Student: The surface this binder covers mixes strands and loops, with aromatic side chains beside charged ones. It belongs to a CENP-V/GFA domain-containing protein from Gammaproteobacteria.

The target sequence: MVKATCHCGNIVITADMLLESITSCNCSMCYRLGALWAYYTVDQVDIKVKSEATVYLWGSKVRSYHSCTFCGCTTHYTQKRDDGTNRVAINARMAAPEIFKSVNVRFFDGADTFKYVEK

The starting minibinder: LRALRQELERMMRSFGAMHSREARQVMQALRQLMRAQGQQERAAAQERVDSAVRRFMFEYGAAEGDIEQFAARVRRLMAQQ

Predicted starting complex, target first:
Amino acid sequence: MVKATCHCGNIVITADMLLESITSCNCSMCYRLGALWAYYTVDQVDIKVKSEATVYLWGSKVRSYHSCTFCGCTTHYTQKRDDGTNRVAINARMAAPEIFKSVNVRFFDGADTFKYVEK
Amino acid sequence: LRALRQELERMMRSFGAMHSREARQVMQALRQLMRAQGQQERAAAQERVDSAVRRFMFEYGAAEGDIEQFAARVRRLMAQQ
């Protein structure tokens, strides 16, 4: 089981499975967030928000970035995909460091080529 | 190249984004490929088409598998020149 929270505990996300890899993207948004994305579908996660969270969209607005109103942490983004699936990308930095310590980090070039890079 | 243009336009139309900035970048990259002279210019132009197609599909919500499948088809069409 994976548990990720914002710093103050307002947003709590749990998932039943640990992934084989997480993604580091270098696009302008992901670069500023410093996020590492653990990709799930909406049916694989439970999201509890005690109070309110902010939602930010940019560009083509297909990704909704959710952040805690109180502590400012960006905990996840949500996206409906063209194959009908609904993605929840958990920011792995919101989990205890040991949860993703040995998980492979894949690098995605979201700034230029829009494909995974071999290093 | 006519077949490549038709495929690109059909794909972008299927996302409802034919008139987007990202669609214009795809078509610009295609025009650069059409003008390329020599192996080096052609290879660079092919990479720009690949990147522009991937950016478009990523920005308009295509799943990663769909992007890879379509990008592979685009690469095959470019190789037939």
């Amino acid at each position: 089981m994976v548990k990720a929270t914002c710093h103050c505990g307002n947003i709590v996300i749990t998932a039943d499975m640990l992934l084989e890899s997480i993604t580091s993207c270098n696009c302008s948004m992901c670069y500023r967030l410093g996020a590492l994305w653990a990709y799930y579908t909406v049916d694989q996660v439970d999201i509890k928000v005690k109070s309110e969270a902010t939602v930010y969209l940019w560009g083509s607005k297909v990704r909704s970035y959710h952040s805690c109103t109180f502590c400012g942490c960006t905990t996840h983004y949500t996206q409906k995909r063209d194959d009908g699936t609904n993605r929840v990308a958990i920011n792995a930095r919101m989990a205890a460091p040991e949860i993703f310590k040995s998980v492979n980090v894949r690098f995605f070039d979201g700034a230029d080529t829009f494909k995974y890079v071999e290093k | 190249l006519r077949a490549l243009r038709q495929e690109l336009e059909r794909m972008m139309r299927s996302f409802g984004a034919m008139h987007s900035r990202e669609a214009r970048q795809v078509m610009q990259a295609l025009r650069q490929l059409m003008r390329a002279q020599g192996q080096q210019e052609r290879a660079a132009a092919q990479e720009r088409v690949d990147s522009a197609v991937r950016r478009f599909m990523f920005e308009y919500g295509a799943a990663e598998g769909d992007i890879e499948q379509f990008a592979a088809r685009v690469r095959r069409l470019m190789a037939q020149q």

How do they meet?

Tutor: The binder uses helix 3, the start of helix 4 and the loop between them. All structures here are computed, so every effect on binding is a prediction rather than a measurement. Each variant is compared with the best design so far, the template.

Student: Is there any binding penalty from G61H?

Tutor: Yes, a penalty is predicted. Gly61, in the binder's loop, makes a backbone-to-backbone hydrogen bond with target Asp82. Histidine may crowd the loop, but the variant has no reliable pose to confirm that.

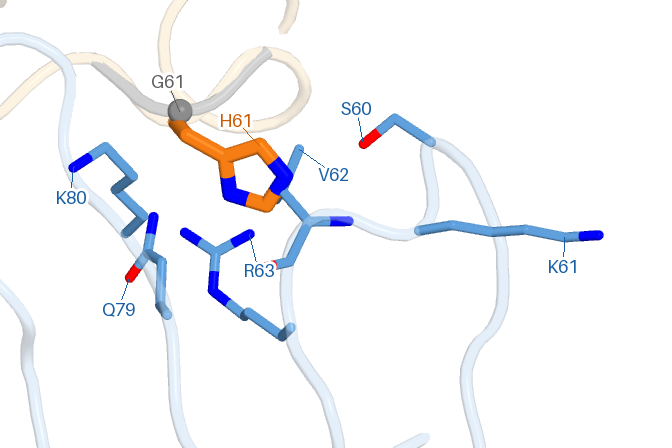
G61H laid onto the earlier pose near target Val62, Arg63 and Gln79, with the old side chain gray, the new one orange and target residues blue. Only one of the repeated predictions is pictured each time, with dashes for its possible hydrogen bonds; the text follows the consensus of the predictions, so the two can differ.

Student: Imagine the template with only E64H changed. How does its affinity compare?

Tutor: Predicted affinity is comparable. In helix 4, Glu64 forms salt bridges with target Arg81 and Arg87. Histidine, in a shifted pose, lies against target Thr23, Cys25, Tyr39, Phe108 and Tyr116 and hydrogen-bonds to Tyr39, while the loop loses its bonds to target Asp82. Gains and losses seem to cancel, and the template stays.

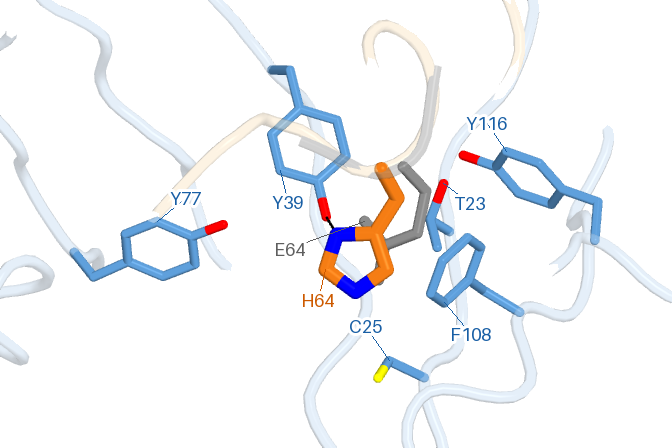
E64H, with the old binder laid onto the new pose, near target Tyr39, Phe108 and Tyr116.

Student: I only have budget for variants that improve binding. Does R55Y qualify?

Tutor: It doesn't; predicted binding goes down. Arg55 in helix 3 rests against target Phe114. Tyrosine might seem a natural partner for that ring, but the variant cannot be placed with confidence, so the cause is unclear.

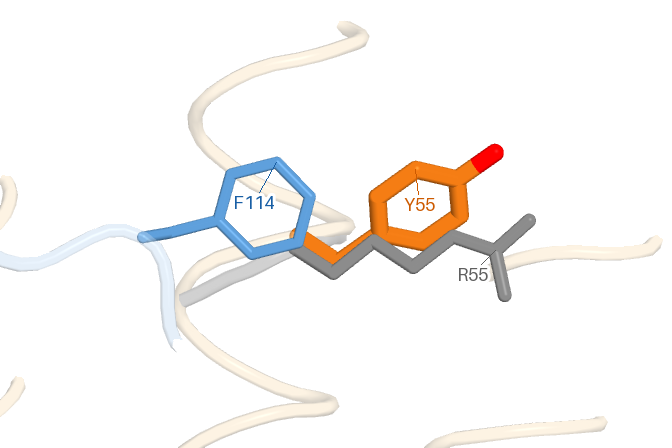
R55Y beside target Phe114.

Student: Would F58V be a step backward?

Tutor: Yes, modelled binding worsens sharply. Phe58 in helix 3 presses against target Arg63, Phe108 and Phe114. The valine variant has no dependable pose; its short, branched side chain probably cannot reach across that aromatic patch.

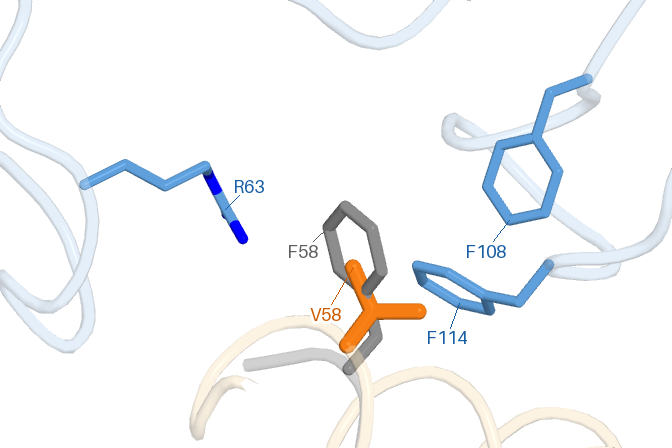
F58V near target Arg63, Phe108 and Phe114.

Student: Assume A63E is introduced. Is binding predicted to drop?

Tutor: No, it's predicted to rise greatly. The loop's Ala63 touches target Asp83 and hydrogen-bonds through its backbone to Asp82. Glutamate lies against target Arg87 instead, plausibly preferring a basic neighbour to acidic ones. The pose shifts: binder Arg54 bonds to the backbone of target Phe114 and binder Phe58 reaches target Cys25, while binder Asp50 loses its salt bridge to target Lys115. This variant becomes the template.

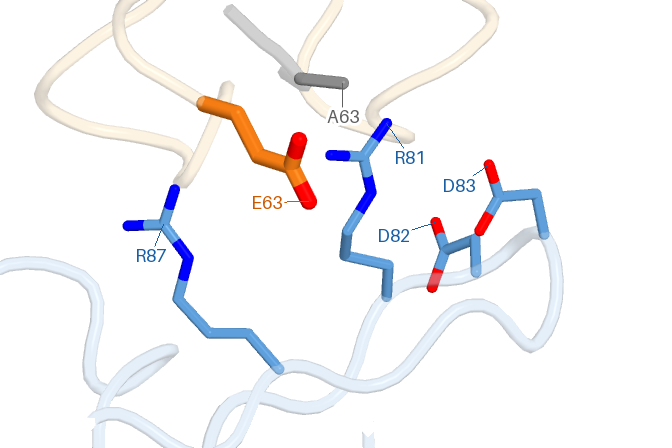
A63E among target Arg81, Asp82, Asp83 and Arg87.

Student: Does G61E carry a binding penalty?

Tutor: Yes, a large predicted one. The backbone of binder Gly61 now hydrogen-bonds to target Gln79. With glutamate, no trustworthy pose emerges, perhaps because the loop needs glycine's small size or flexibility.

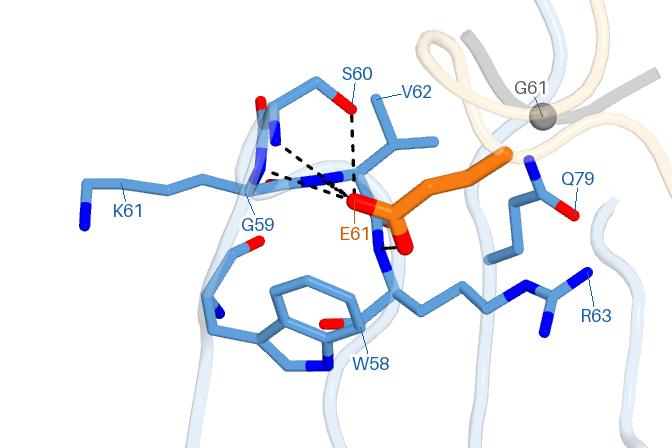
G61E near target Ser60, Val62, Arg63 and Gln79.

Student: Picture the template with just G61S. How does affinity compare?

Tutor: It is predicted to be much lower. The same backbone bond to target Gln79 is at stake, and again the pose is uncertain. Serine is small and neutral, so charge alone is unlikely to explain this position.

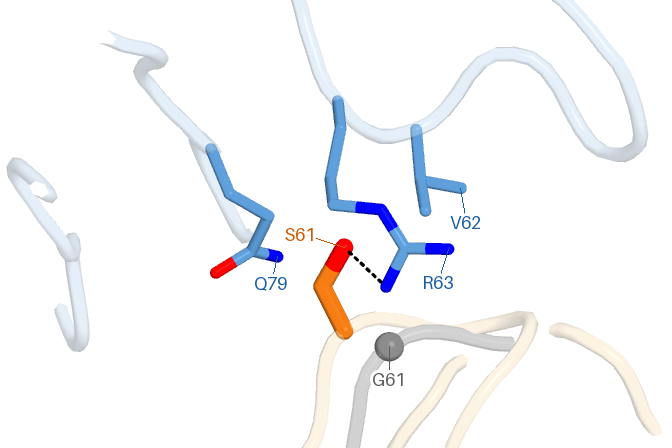
G61S beside target Val62, Arg63 and Gln79.

Student: Does F58N earn a place in my budget?

Tutor: No, computed binding falls steeply. In this template, binder Phe58 nestles among target Cys25, Cys27, Phe108, Gly110 and Phe114. Asparagine keeps the backbone bond to target Arg63 but, of that patch, touches only Phe114. This suggests that the ring's broad nonpolar contact is what matters.

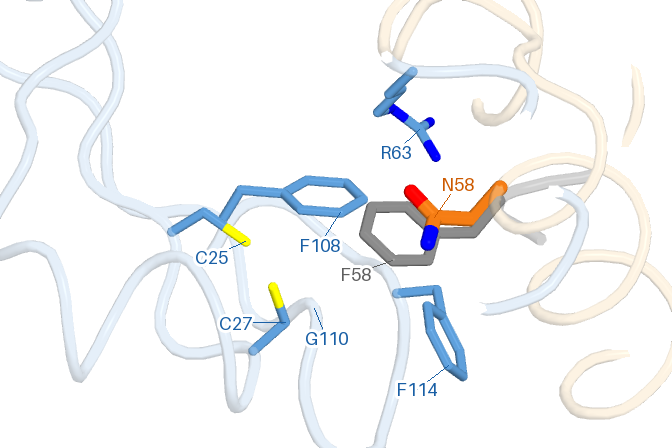
F58N near target Cys25, Cys27, Phe108 and Phe114.

Student: Is D66E a step backward for this binder?

Tutor: No, a predicted step forward. Asp66 in helix 4 only grazes target Arg81, whereas glutamate, a carbon longer, forms salt bridges with both Arg81 and Arg87. The extra reach probably helps. Binder Glu64 gives up its bridge to target Arg87, but the backbones of binder Tyr60, Gly61 and Ala62 gain bonds to target Gln79, Arg81 and Arg63, respectively. D66E joins A63E in the template.

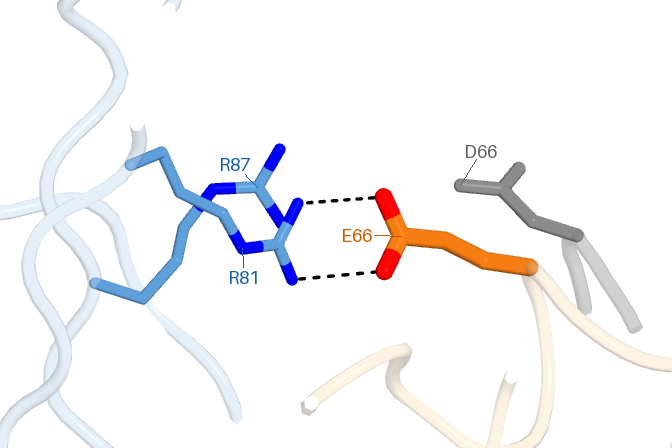
D66E beside target Arg81 and Arg87.

Student: Suppose G61D goes in. Is binding expected to drop?

Tutor: Yes, it's expected to drop a long way. Binder Gly61 bonds through its backbone to target Gln79 and Arg81. Aspartate trades those bonds for contact with target Val62, Arg63 and Gln79, including a salt bridge to Arg63. Binder Glu59 and Ala62 also lose hydrogen bonds, and the new bridge apparently cannot compensate.

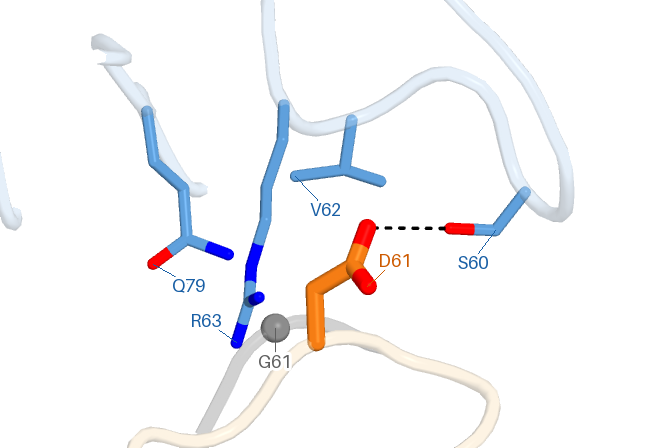
G61D among target Ser60, Val62, Arg63 and Gln79.

Student: Any penalty from G61A?

Tutor: Yes, modelled binding is weaker. Alanine keeps the backbone bond to target Arg81 and leans on Arg63 and Gln79, but the bond to Gln79 goes, as does binder Ala62's bond to target Arg63. Even a methyl group seems to disturb the loop's fit.

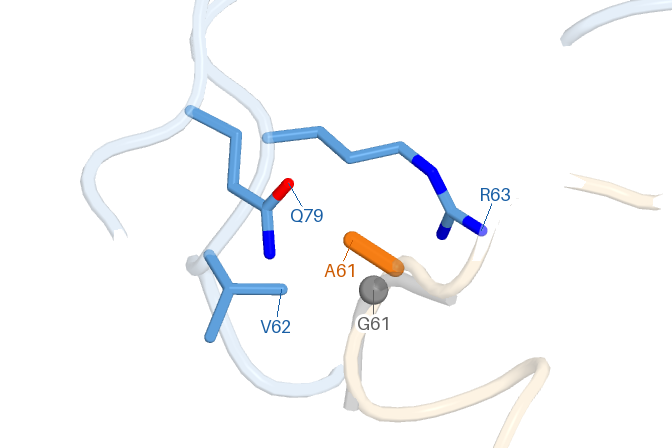
G61A near target Val62, Arg63 and Gln79.

Student: Imagine a variant differing only by E64P. Where does its affinity stand?

Tutor: Above the template's, by prediction. By now binder Glu64 sits against target Thr23, Tyr39, Phe108 and Tyr116, hydrogen-bonding to Tyr39. Proline keeps the aromatic contacts without that bond, and binder Glu63 settles against target Arg87, although binder Gly61 and Gly65 lose backbone bonds to target Gln79 and Tyr116. A nonpolar ring may suit this patch better than a charge, and may steady the start of helix 4. The template takes on E64P.

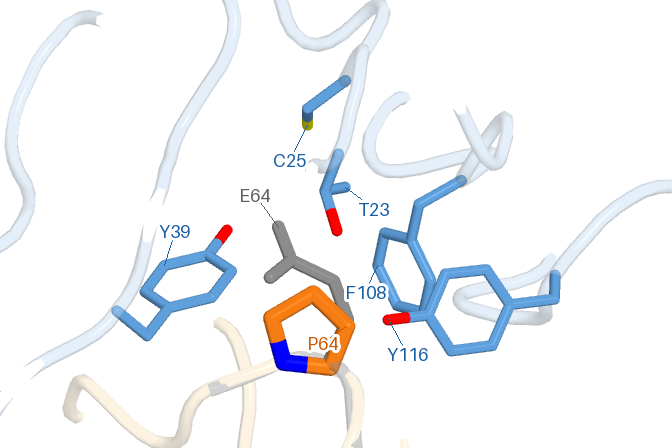
E64P near target Tyr39, Phe108 and Tyr116.

Student: With my budget limited to improvements, does E66W qualify?

Tutor: It doesn't; expected binding declines. Binder Glu66 bridges to target Arg81 and Arg87, while tryptophan merely rests on Arg81. Binder Glu63 picks up a salt bridge to that arginine, but this seems not to replace the charge at position 66.

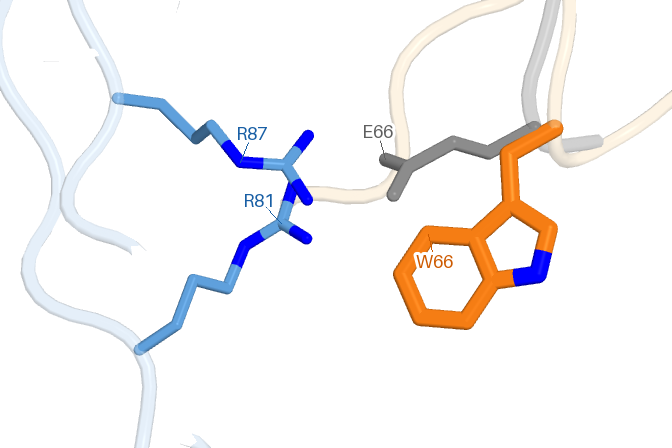
E66W beside target Arg81 and Arg87.

Student: Would E59L set the binder back?

Tutor: No, the prediction is more like standing still. Glu59 in helix 3 meets target Ser60 through both side chain and backbone. Leucine keeps only the backbone bond, while binder Gly61 regains its bond to target Gln79. The glutamate side chain looks dispensable, but the template is unchanged.

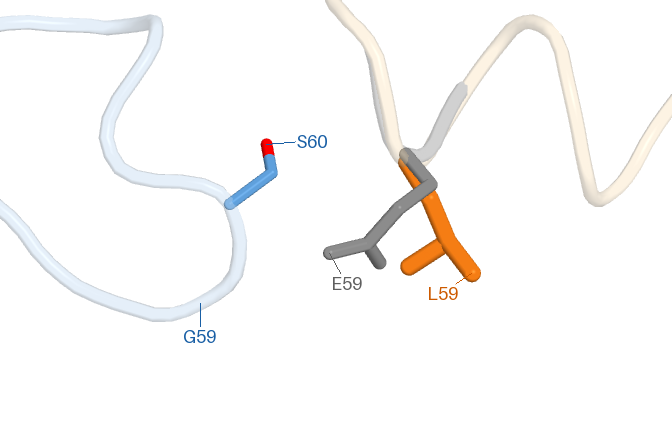
E59L beside target Gly59 and Ser60.

Student: Assume I67V is made. Does predicted binding fall?

Tutor: No, it's predicted to stay level. Ile67 in helix 4 just brushes target Phe108 and Phe114, and valine brushes only Phe114. So marginal a contact probably contributes little. The edit isn't carried forward.

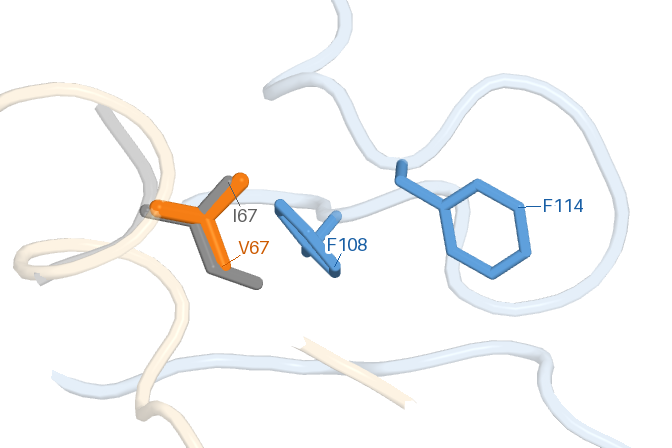
I67V near target Phe108 and Phe114.

Student: Any binding penalty from G61S on the current template?

Tutor: Yes, a heavy one is predicted. The backbone bond from binder position 61 switches from target Arg81 to Arg63. Binder Ala62 moves its bonding from target Arg63 to Tyr77 and Gln79, and binder Phe58 loses touch with target Cys25. Serine appears to force a less favorable loop arrangement.

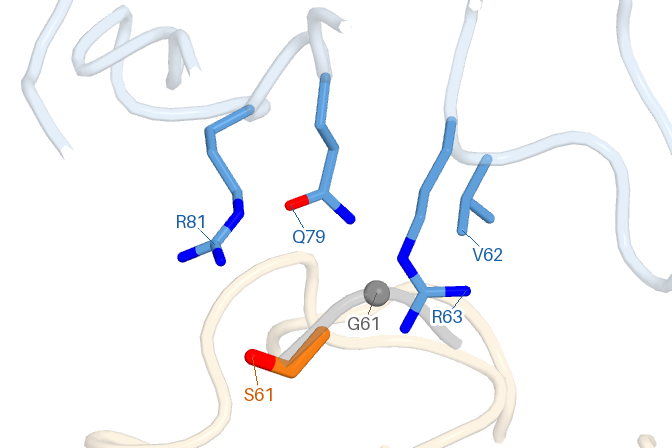
G61S among target Val62, Arg63, Gln79 and Arg81.

Student: If A62G is the only difference from the template, how does affinity compare?

Tutor: Computed affinity is roughly unchanged. Ala62 in the binder's loop bonds to target Arg63 through its backbone, and glycine does the same, so the methyl group seems unimportant. The template keeps alanine.

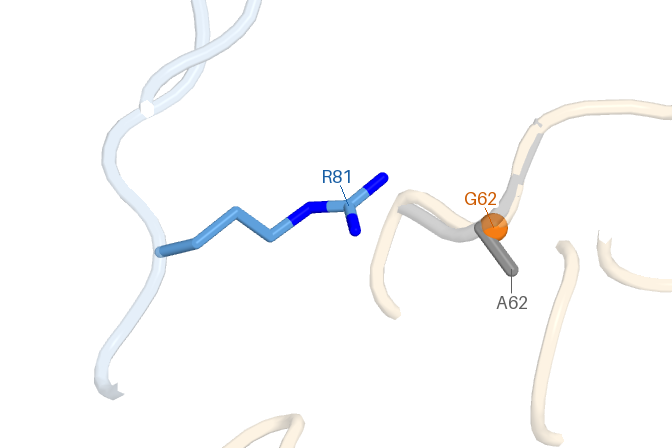
A62G near target Arg81.

Student: Which design comes out best overall?

Tutor: The one carrying A63E, E64P and D66E. It is predicted to bind far better than the start, and its interface is modelled with confidence.

Its sequence: LRALRQELERMMRSFGAMHSREARQVMQALRQLMRAQGQQERAAAQERVDSAVRRFMFEYGAEPGEIEQFAARVRRLMAQQ

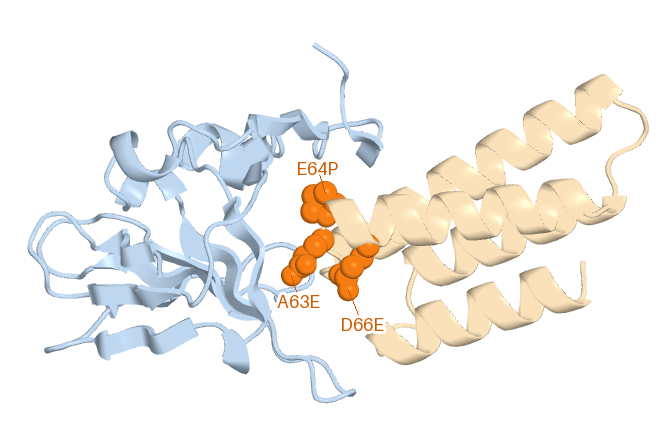
The whole final complex, with the target pale blue, the binder pale orange and the side chains changed by A63E, E64P and D66E as orange spheres.

Student: So what does this target want from a binder?

Tutor: The predictions favor nonpolar contact on its aromatic surface. Binder Phe58 covers the patch around target Cys25, Phe108 and Phe114, and binder Pro64 fits against target Tyr39, Phe108 and Tyr116. Binder Arg54 and Arg55 also lie along target Phe114. Facing target Arg81 and Arg87, they favor acidic side chains with enough reach: in the final design, binder Glu66 bridges to both and Glu63 to Arg87.

Between those regions, binder positions 59 to 62 hold on mainly through backbone hydrogen bonds, and glycine is favored at 61, where every replacement tried lowers predicted binding. Binder positions 59, 62 and 67 tolerate the edits tried without benefiting. The predictions argue against any side chain at 61, a smaller residue in place of the ring at 58, tyrosine at 55, and exchanging the charge at 66 for aromatic bulk.